Scientist: The target is the mRNA interferase RelE: MIYSIEFDERALKEWKKLDSSIRDQFKNKLKKLQKNPHVESARLHGELSSCYKIKLRSSGYRLVYQVIHSEIVIFVIAIGKREASTAYTAANTRLVK
The starting nanobody is: EVQLLESGGGEVQPGGSLRLSCAASGFELRDYSMSWYRQAPGKQREWVSVILVFGDTFYAESVKGRFTISRDNAKNTLYLQMSSLRAEDTAVYYCVRPSLDPRGGIPERVLYWGQGTLVTVKP

Backbone model:
């Protein structure tokens, strides 16, 4: 079973603003997740408990995705730098409940 | 405004080929996973194929090896190349773009559908 990858429209704008090398790093990680996106060590907590994070350590970027099981979708909801928890704050306002 | 306009349908003999096109407007096709669905007379709509946002393709078992999904991002156009057509491939074929609506409380998957193009494979 292969999960599709879809973007919240606001996250798509964030994606398109990324430098190409950062975008390629996230693309590679998302492709690996398509067979099994449930990475327990990456799971977020609280209101974002249906969500997971991808970290790019060297650049400080975070990507937050939600697994929508009924649709077999990895839904990318926010991308940002870790300063001030920008990606996590954005994800909370965009979460598909 | 999102619009999807299918074309290329028609009548074809068994074993023949057709290429369906879907012209997209209101969005960049490269940014979305895109699908083909079909609906035969008196049947429920069924998924045919998908091309994912990063280019991977997948097919329903009934069409594997015979159909090829592709896209031309410069023309903003999705394609379905159909070959070795059979009578059971007769259907209206739809181009579909996903979108999730983050409305409060209940997530709903919104699908944008084209008008459809009829493919008839003569018996």
């Amino acid at each position: 079973m292969i999960y599709s990858i879809e973007f919240d429209e606001r996250a798509l704008k964030e994606w398109k603003k990324l430098d190409s090398s950062i975008r390629d790093q996230f693309k590679n990680k998302l492709k690996k997740l398509q067979k099994n996106p449930h990475v327990e060590s990456a799971r977020l907590h609280g209101e974002l408990s249906s969500c997971y994070k991808i970290k790019l350590r060297s650049s400080g970027y975070r990507l937050v995705y939600q697994v929508i099981h009924s649709e077999i979708v990895i839904f990318v909801i926010a991308i940002g730098k870790r300063e001030a928890s920008t990606a996590y704050t954005a994800a909370n306002t965009r979460l598909v409940k | 405004e999102v619009q999807l306009l299918e074309s290329g349908g028609g009548e074809v003999q068994p074993g023949g080929s057709l290429r369906l096109s879907c012209a997209a407007s209101g969005f960049e096709l490269r940014d979305y996973s895109m699908s083909w669905y079909r609906q035969a007379p008196g049947k429920q709509r069924e998924w045919v194929s998908v091309i994912l946002v990063f280019g991977d393709t997948f097919y329903a078992e009934s069409v594997k090896g015979r159909f090829t999904i592709s896209r031309d991002n410069a023309k903003n156009t999705l394609y379905l190349q159909m070959s070795s057509l059979r009578a059971e491939d007769t259907a209206v074929y739809y181009c579909v773009r996903p979108s999730l609506d983050p409305r409060g409380g209940i997530p709903e998957r919104v699908l944008y559908w084209g008008q459809g193009t009829l493919v008839t494979v003569k018996p």

Colleague: All the structures and outcomes here are computed predictions, untested by experiment.

Scientist: Numbering sequentially along each chain, does the nanobody substitution D56->E improve predicted binding over the start?

Colleague: No, it is on a par, so the start remains the current lead. Either acid at this CDR2 position only grazes target K31 and Q34.

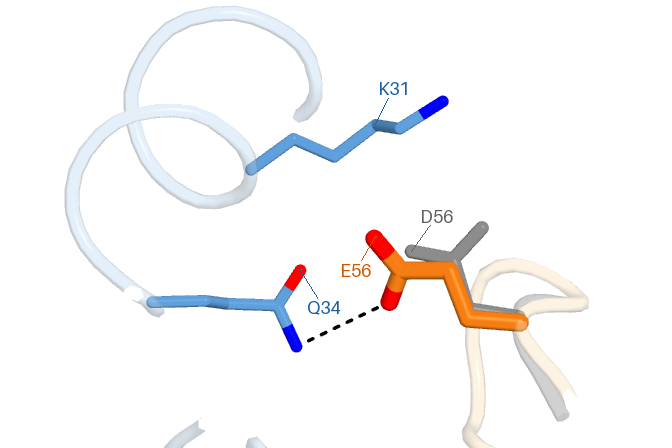
D56->E, with the old side chain gray, the new one orange, and target K31 and Q34 blue. Only one of the repeated predictions is pictured each time, with dashes for its possible hydrogen bonds; the text goes by what most predictions agree on, which may be fewer bonds.

Scientist: For V53->L with F54->R, which way does predicted binding move?

Colleague: Sharply downward. In the lead's CDR2, V53 rests on target I5, while F54 nestles among target I5, W15, K27, L30 and K31. The variant cannot be placed reliably. Arginine may suit that largely nonpolar pocket poorly, but neither substitution is isolated.

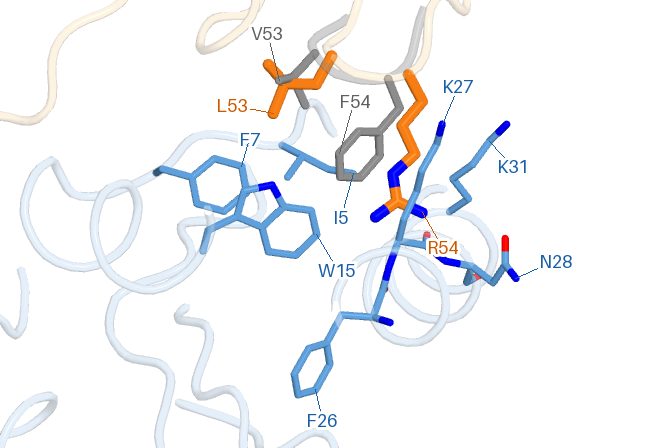
V53->L and F54->R overlaid on the earlier pose, near target I5, W15, K27 and K31.

Scientist: Does P102->L tighten or loosen the modelled complex?

Colleague: It tightens it greatly, and this variant becomes the current lead. In CDR3, proline only brushes target V96, whereas leucine lies against target I68 and F75. Covering those hydrophobic strand residues probably outweighs binder P107 losing contact with target V96.

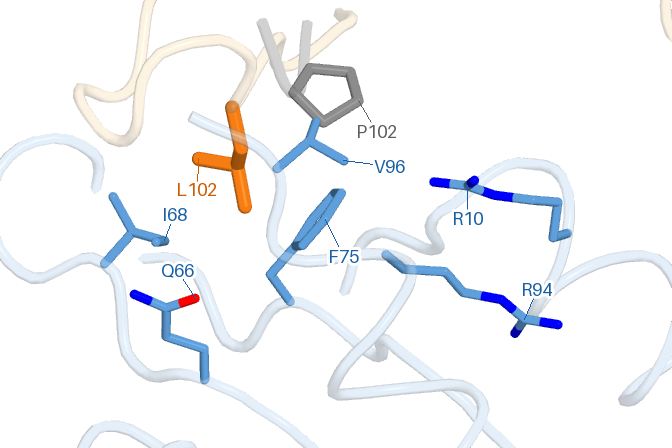
P102->L with target I68, F75, R94 and V96.

Scientist: I'm considering ordering L100->I with R109->K. Is it predicted to bind better or worse than the current lead?

Colleague: Worse. In CDR3, isoleucine keeps leucine's contacts with target I68 and F75 but loses E71. Lysine keeps arginine's salt bridge to target E71 but loses the one to E6. Either loss could matter.

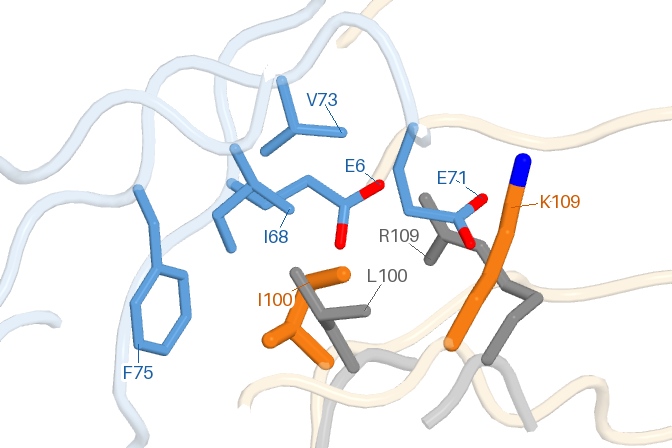
L100->I and R109->K with target E6, I68, E71 and F75.

Scientist: Is R109->K alone expected to give a stronger binder?

Colleague: No, a weaker one. The bridge to target E6 again disappears, though binder L100 gains a backbone hydrogen bond to it and binder L102 meets target D8. Arginine's broad charged tip seems better at spanning target E6 and E71.

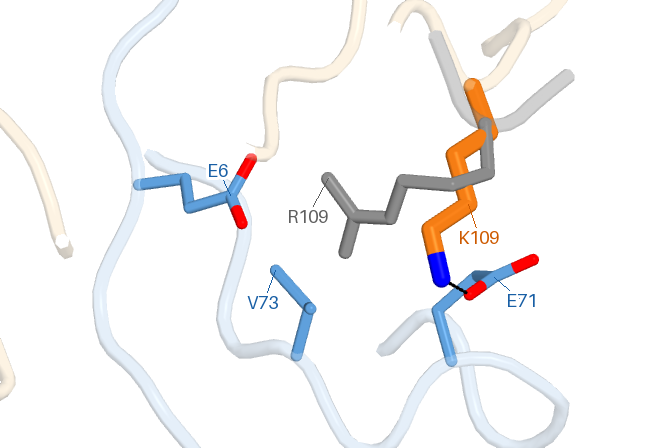
R109->K with target E6, E71 and V73.

Scientist: Does P98->E improve predicted binding?

Colleague: No, it is about level, and the lead keeps proline. Both side chains at this CDR3 position merely skim target E6, perhaps explaining why a like charge is tolerated.

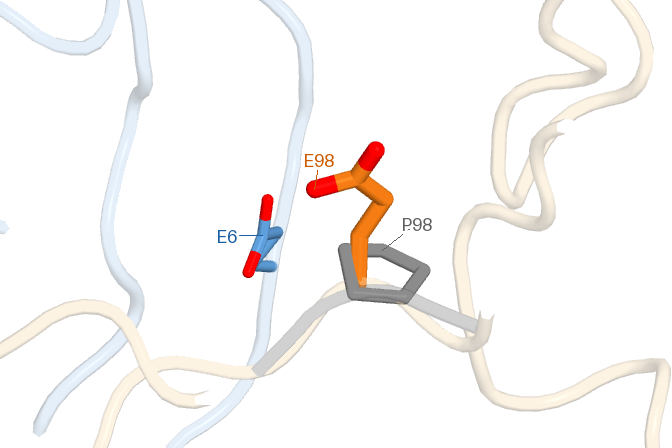
P98->E beside target E6.

Scientist: In which direction do D31->Q and R103->Y together take computed binding?

Colleague: Steeply down. In the lead, CDR1's D31 touches target L12 and forms a salt bridge with K16 on the same helix, while CDR3's R103 hardly reaches target K97. The variant has no dependable pose. Losing the charge pair is a plausible cause, though tyrosine may contribute.

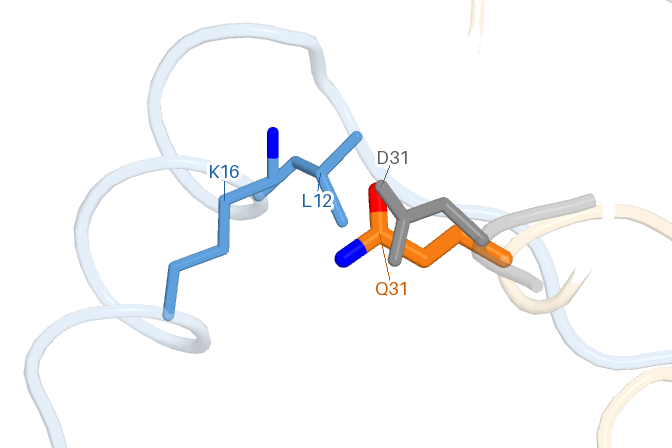
D31->Q with target L12 and K16.

Scientist: Do L29->V and G104->D tighten or loosen the modelled complex?

Colleague: Neither, so the current lead stands. Position 29 in CDR1 has no lasting target contact either way. Position 104 in CDR3 trades glancing contact with target V96 and K97 for an equally faint one with L95.

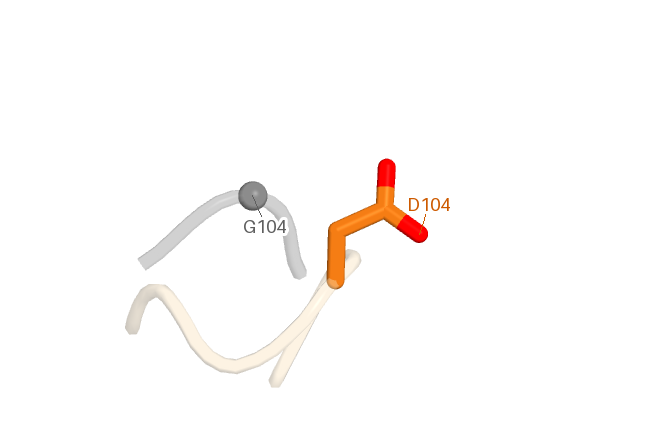
G104->D, with the old binder overlaid on the new pose and no target residue near enough to draw.

Scientist: If I order Y32->V with G105->W, should I expect better or worse binding?

Colleague: Far worse, by prediction. In the lead, CDR1's Y32 leans on target L12, and CDR3's G105 just brushes target V96. No convincing arrangement emerges for the variant. Valine may be too short, or tryptophan may crowd a loop that needs glycine's flexibility.

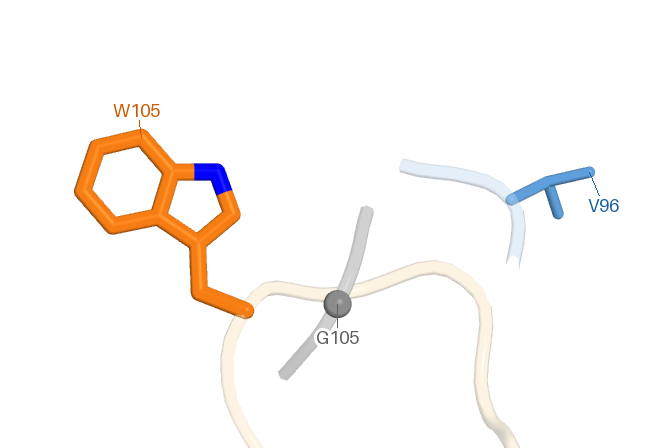
G105->W overlaid on the earlier pose, beside target V96.

Scientist: Is R109->T a stronger predicted binder than the current lead?

Colleague: No, weaker. Threonine hydrogen-bonds to target E71, but the salt bridges to E6 and E71 are gone. New contacts elsewhere, including a bridge from binder D56 to target K31, apparently cannot compensate.

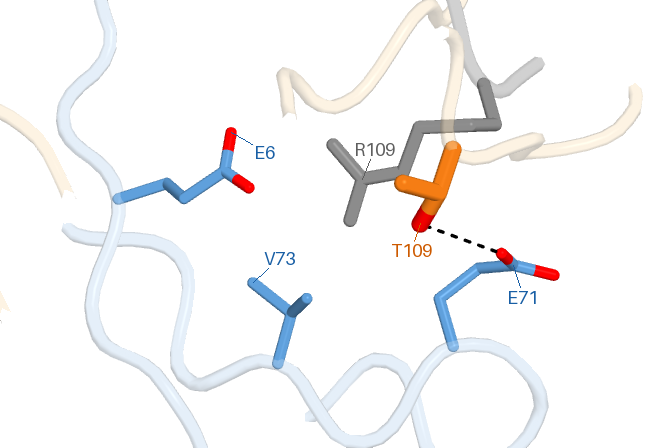
R109->T with target E6, E71 and V73.

Scientist: Does F54->Y improve computed binding?

Colleague: No, it declines severely. Phenylalanine fills the pocket between target I5, W15 and the helix carrying K27, L30 and K31, while the tyrosine variant has no reliable placement. Only a hydroxyl is added, suggesting the pocket lacks room or a polar partner for it.

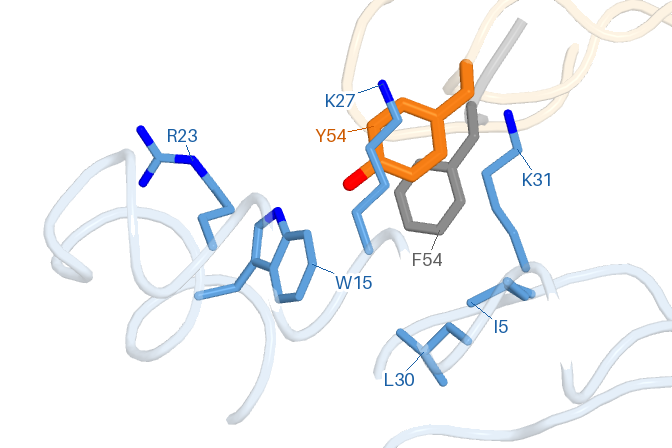
F54->Y overlaid on the earlier pose, among target I5, W15, K27, L30 and K31.

Scientist: Which way does S33->P shift predicted binding?

Colleague: Upward, so it joins L102 in the current lead. Serine in CDR1 only grazes target S4 and I5, whereas proline sits against E6 on that strand. Its ring may both add contact surface and steady the loop.

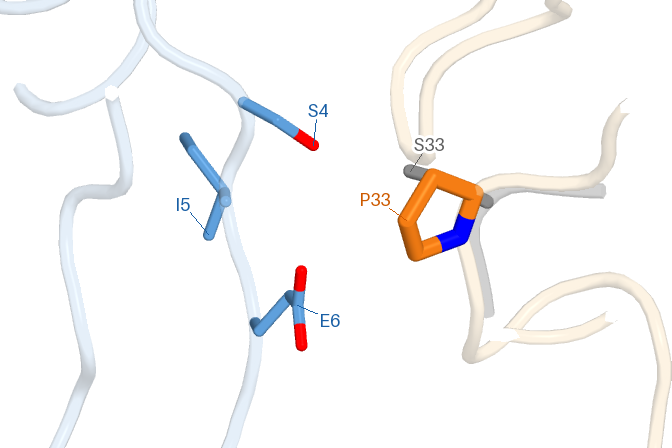
S33->P with target S4, I5 and E6.

Scientist: Does L52->D with R109->T tighten or loosen the modelled complex?

Colleague: It loosens it greatly. CDR2's leucine rests on target S4, but aspartate finds no steady partner. Threonine again replaces the bridges to target E6 and E71 with hydrogen bonding to E71. Binder P33 and F58 also lose target E6 and I2, respectively, despite gains elsewhere. Both substitutions may contribute, since R109->T alone costs the previous lead less.

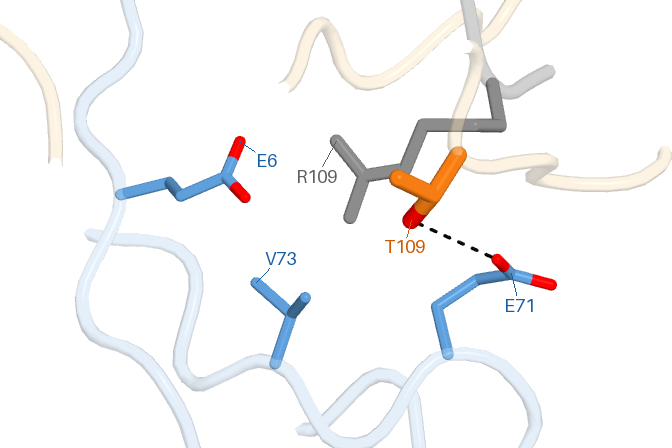
R109->T from the paired variant, with target E6, E71 and V73.

Scientist: Before I order Y32->L, is it predicted to bind better or worse?

Colleague: Worse. Tyrosine hydrogen-bonds to target E9 and lies against L12, and leucine maintains neither contact. It probably lacks the reach, as well as the hydroxyl.

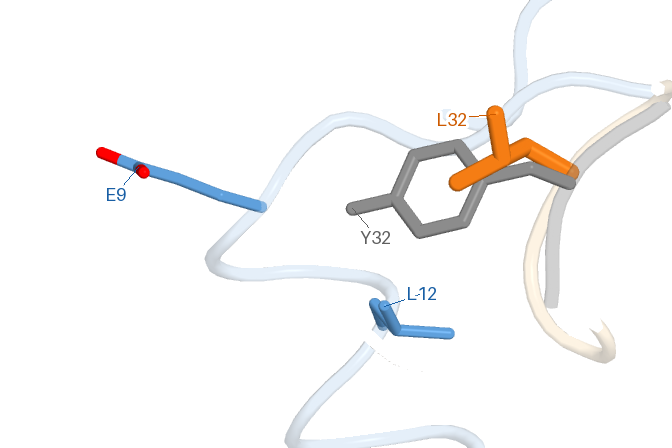
Y32->L with target E9 and L12.

Scientist: Is R109->D expected to bind more strongly?

Colleague: No, far more weakly. It puts an acid where arginine bridges target E6 and E71. Charge repulsion is the likely reason, though there is no trustworthy pose to confirm it.

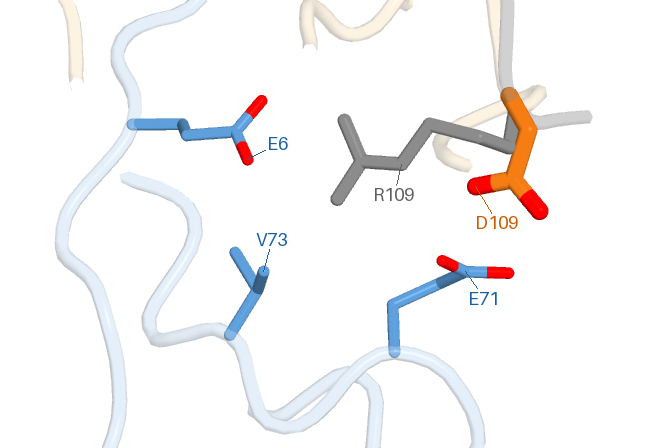
R109->D overlaid on the earlier pose, with target E6, E71 and V73.

Scientist: Does P98->E with D101->V improve predicted binding over the current lead?

Colleague: Yes, and both are kept. Position 98 goes from resting on target E6 to skimming it, and position 101 has no steady target contact either way, so their own contacts don't explain the gain. Elsewhere in CDR3, L100 exchanges target I68 for E6, L102 gains target R94 and L95, and R109 loses packing against target E71 but keeps its bridges. The loop may resettle favorably. P98->E alone is neutral in an earlier lead, but that doesn't isolate D101->V here.

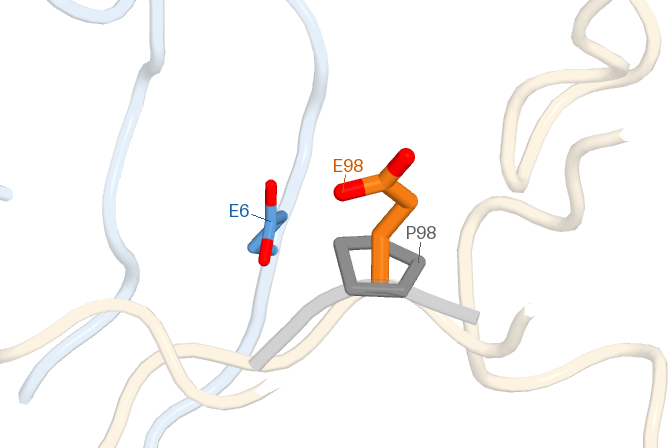
P98->E from the paired variant, beside target E6.

Scientist: Which design ranks best overall?

Colleague: The one carrying S33->P, P98->E, D101->V and P102->L, predicted to bind far better than the start, with a confidently modelled interface: EVQLLESGGGEVQPGGSLRLSCAASGFELRDYPMSWYRQAPGKQREWVSVILVFGDTFYAESVKGRFTISRDNAKNTLYLQMSSLRAEDTAVYYCVRESLVLRGGIPERVLYWGQGTLVTVKP

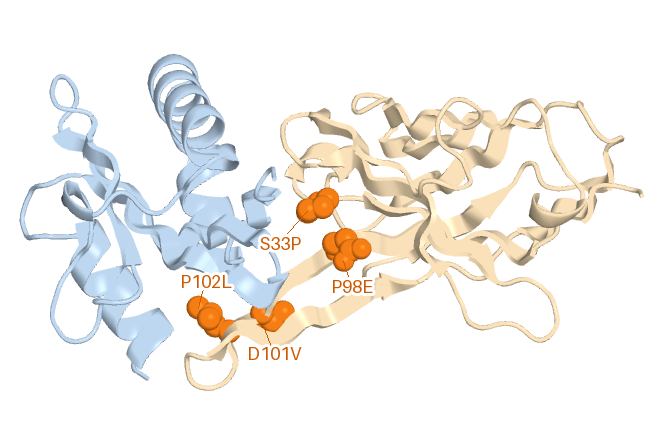
The final complex, with the target pale blue, the binder pale orange and side chains differing from the start as orange spheres.

Scientist: What does this target want from a binder?

Colleague: The predictions favor two hydrophobic anchors: phenylalanine at 54 in the pocket around target I5, W15 and L30, and leucine at 102 against target F75, alongside binder L100 and P107. They favor arginine at 109 to span target E6 and E71, tyrosine at 32 against target L12, and proline at 33 against target E6. The case for binder D31 opposite target K16, binder L52 on target S4, and binder E98 with V101 rests on paired substitutions, so it is less certain.

They argue against adding a hydroxyl, and probably a charge, at binder position 54, putting a smaller aliphatic residue at 32, and replacing R109 with lysine, threonine or especially aspartate.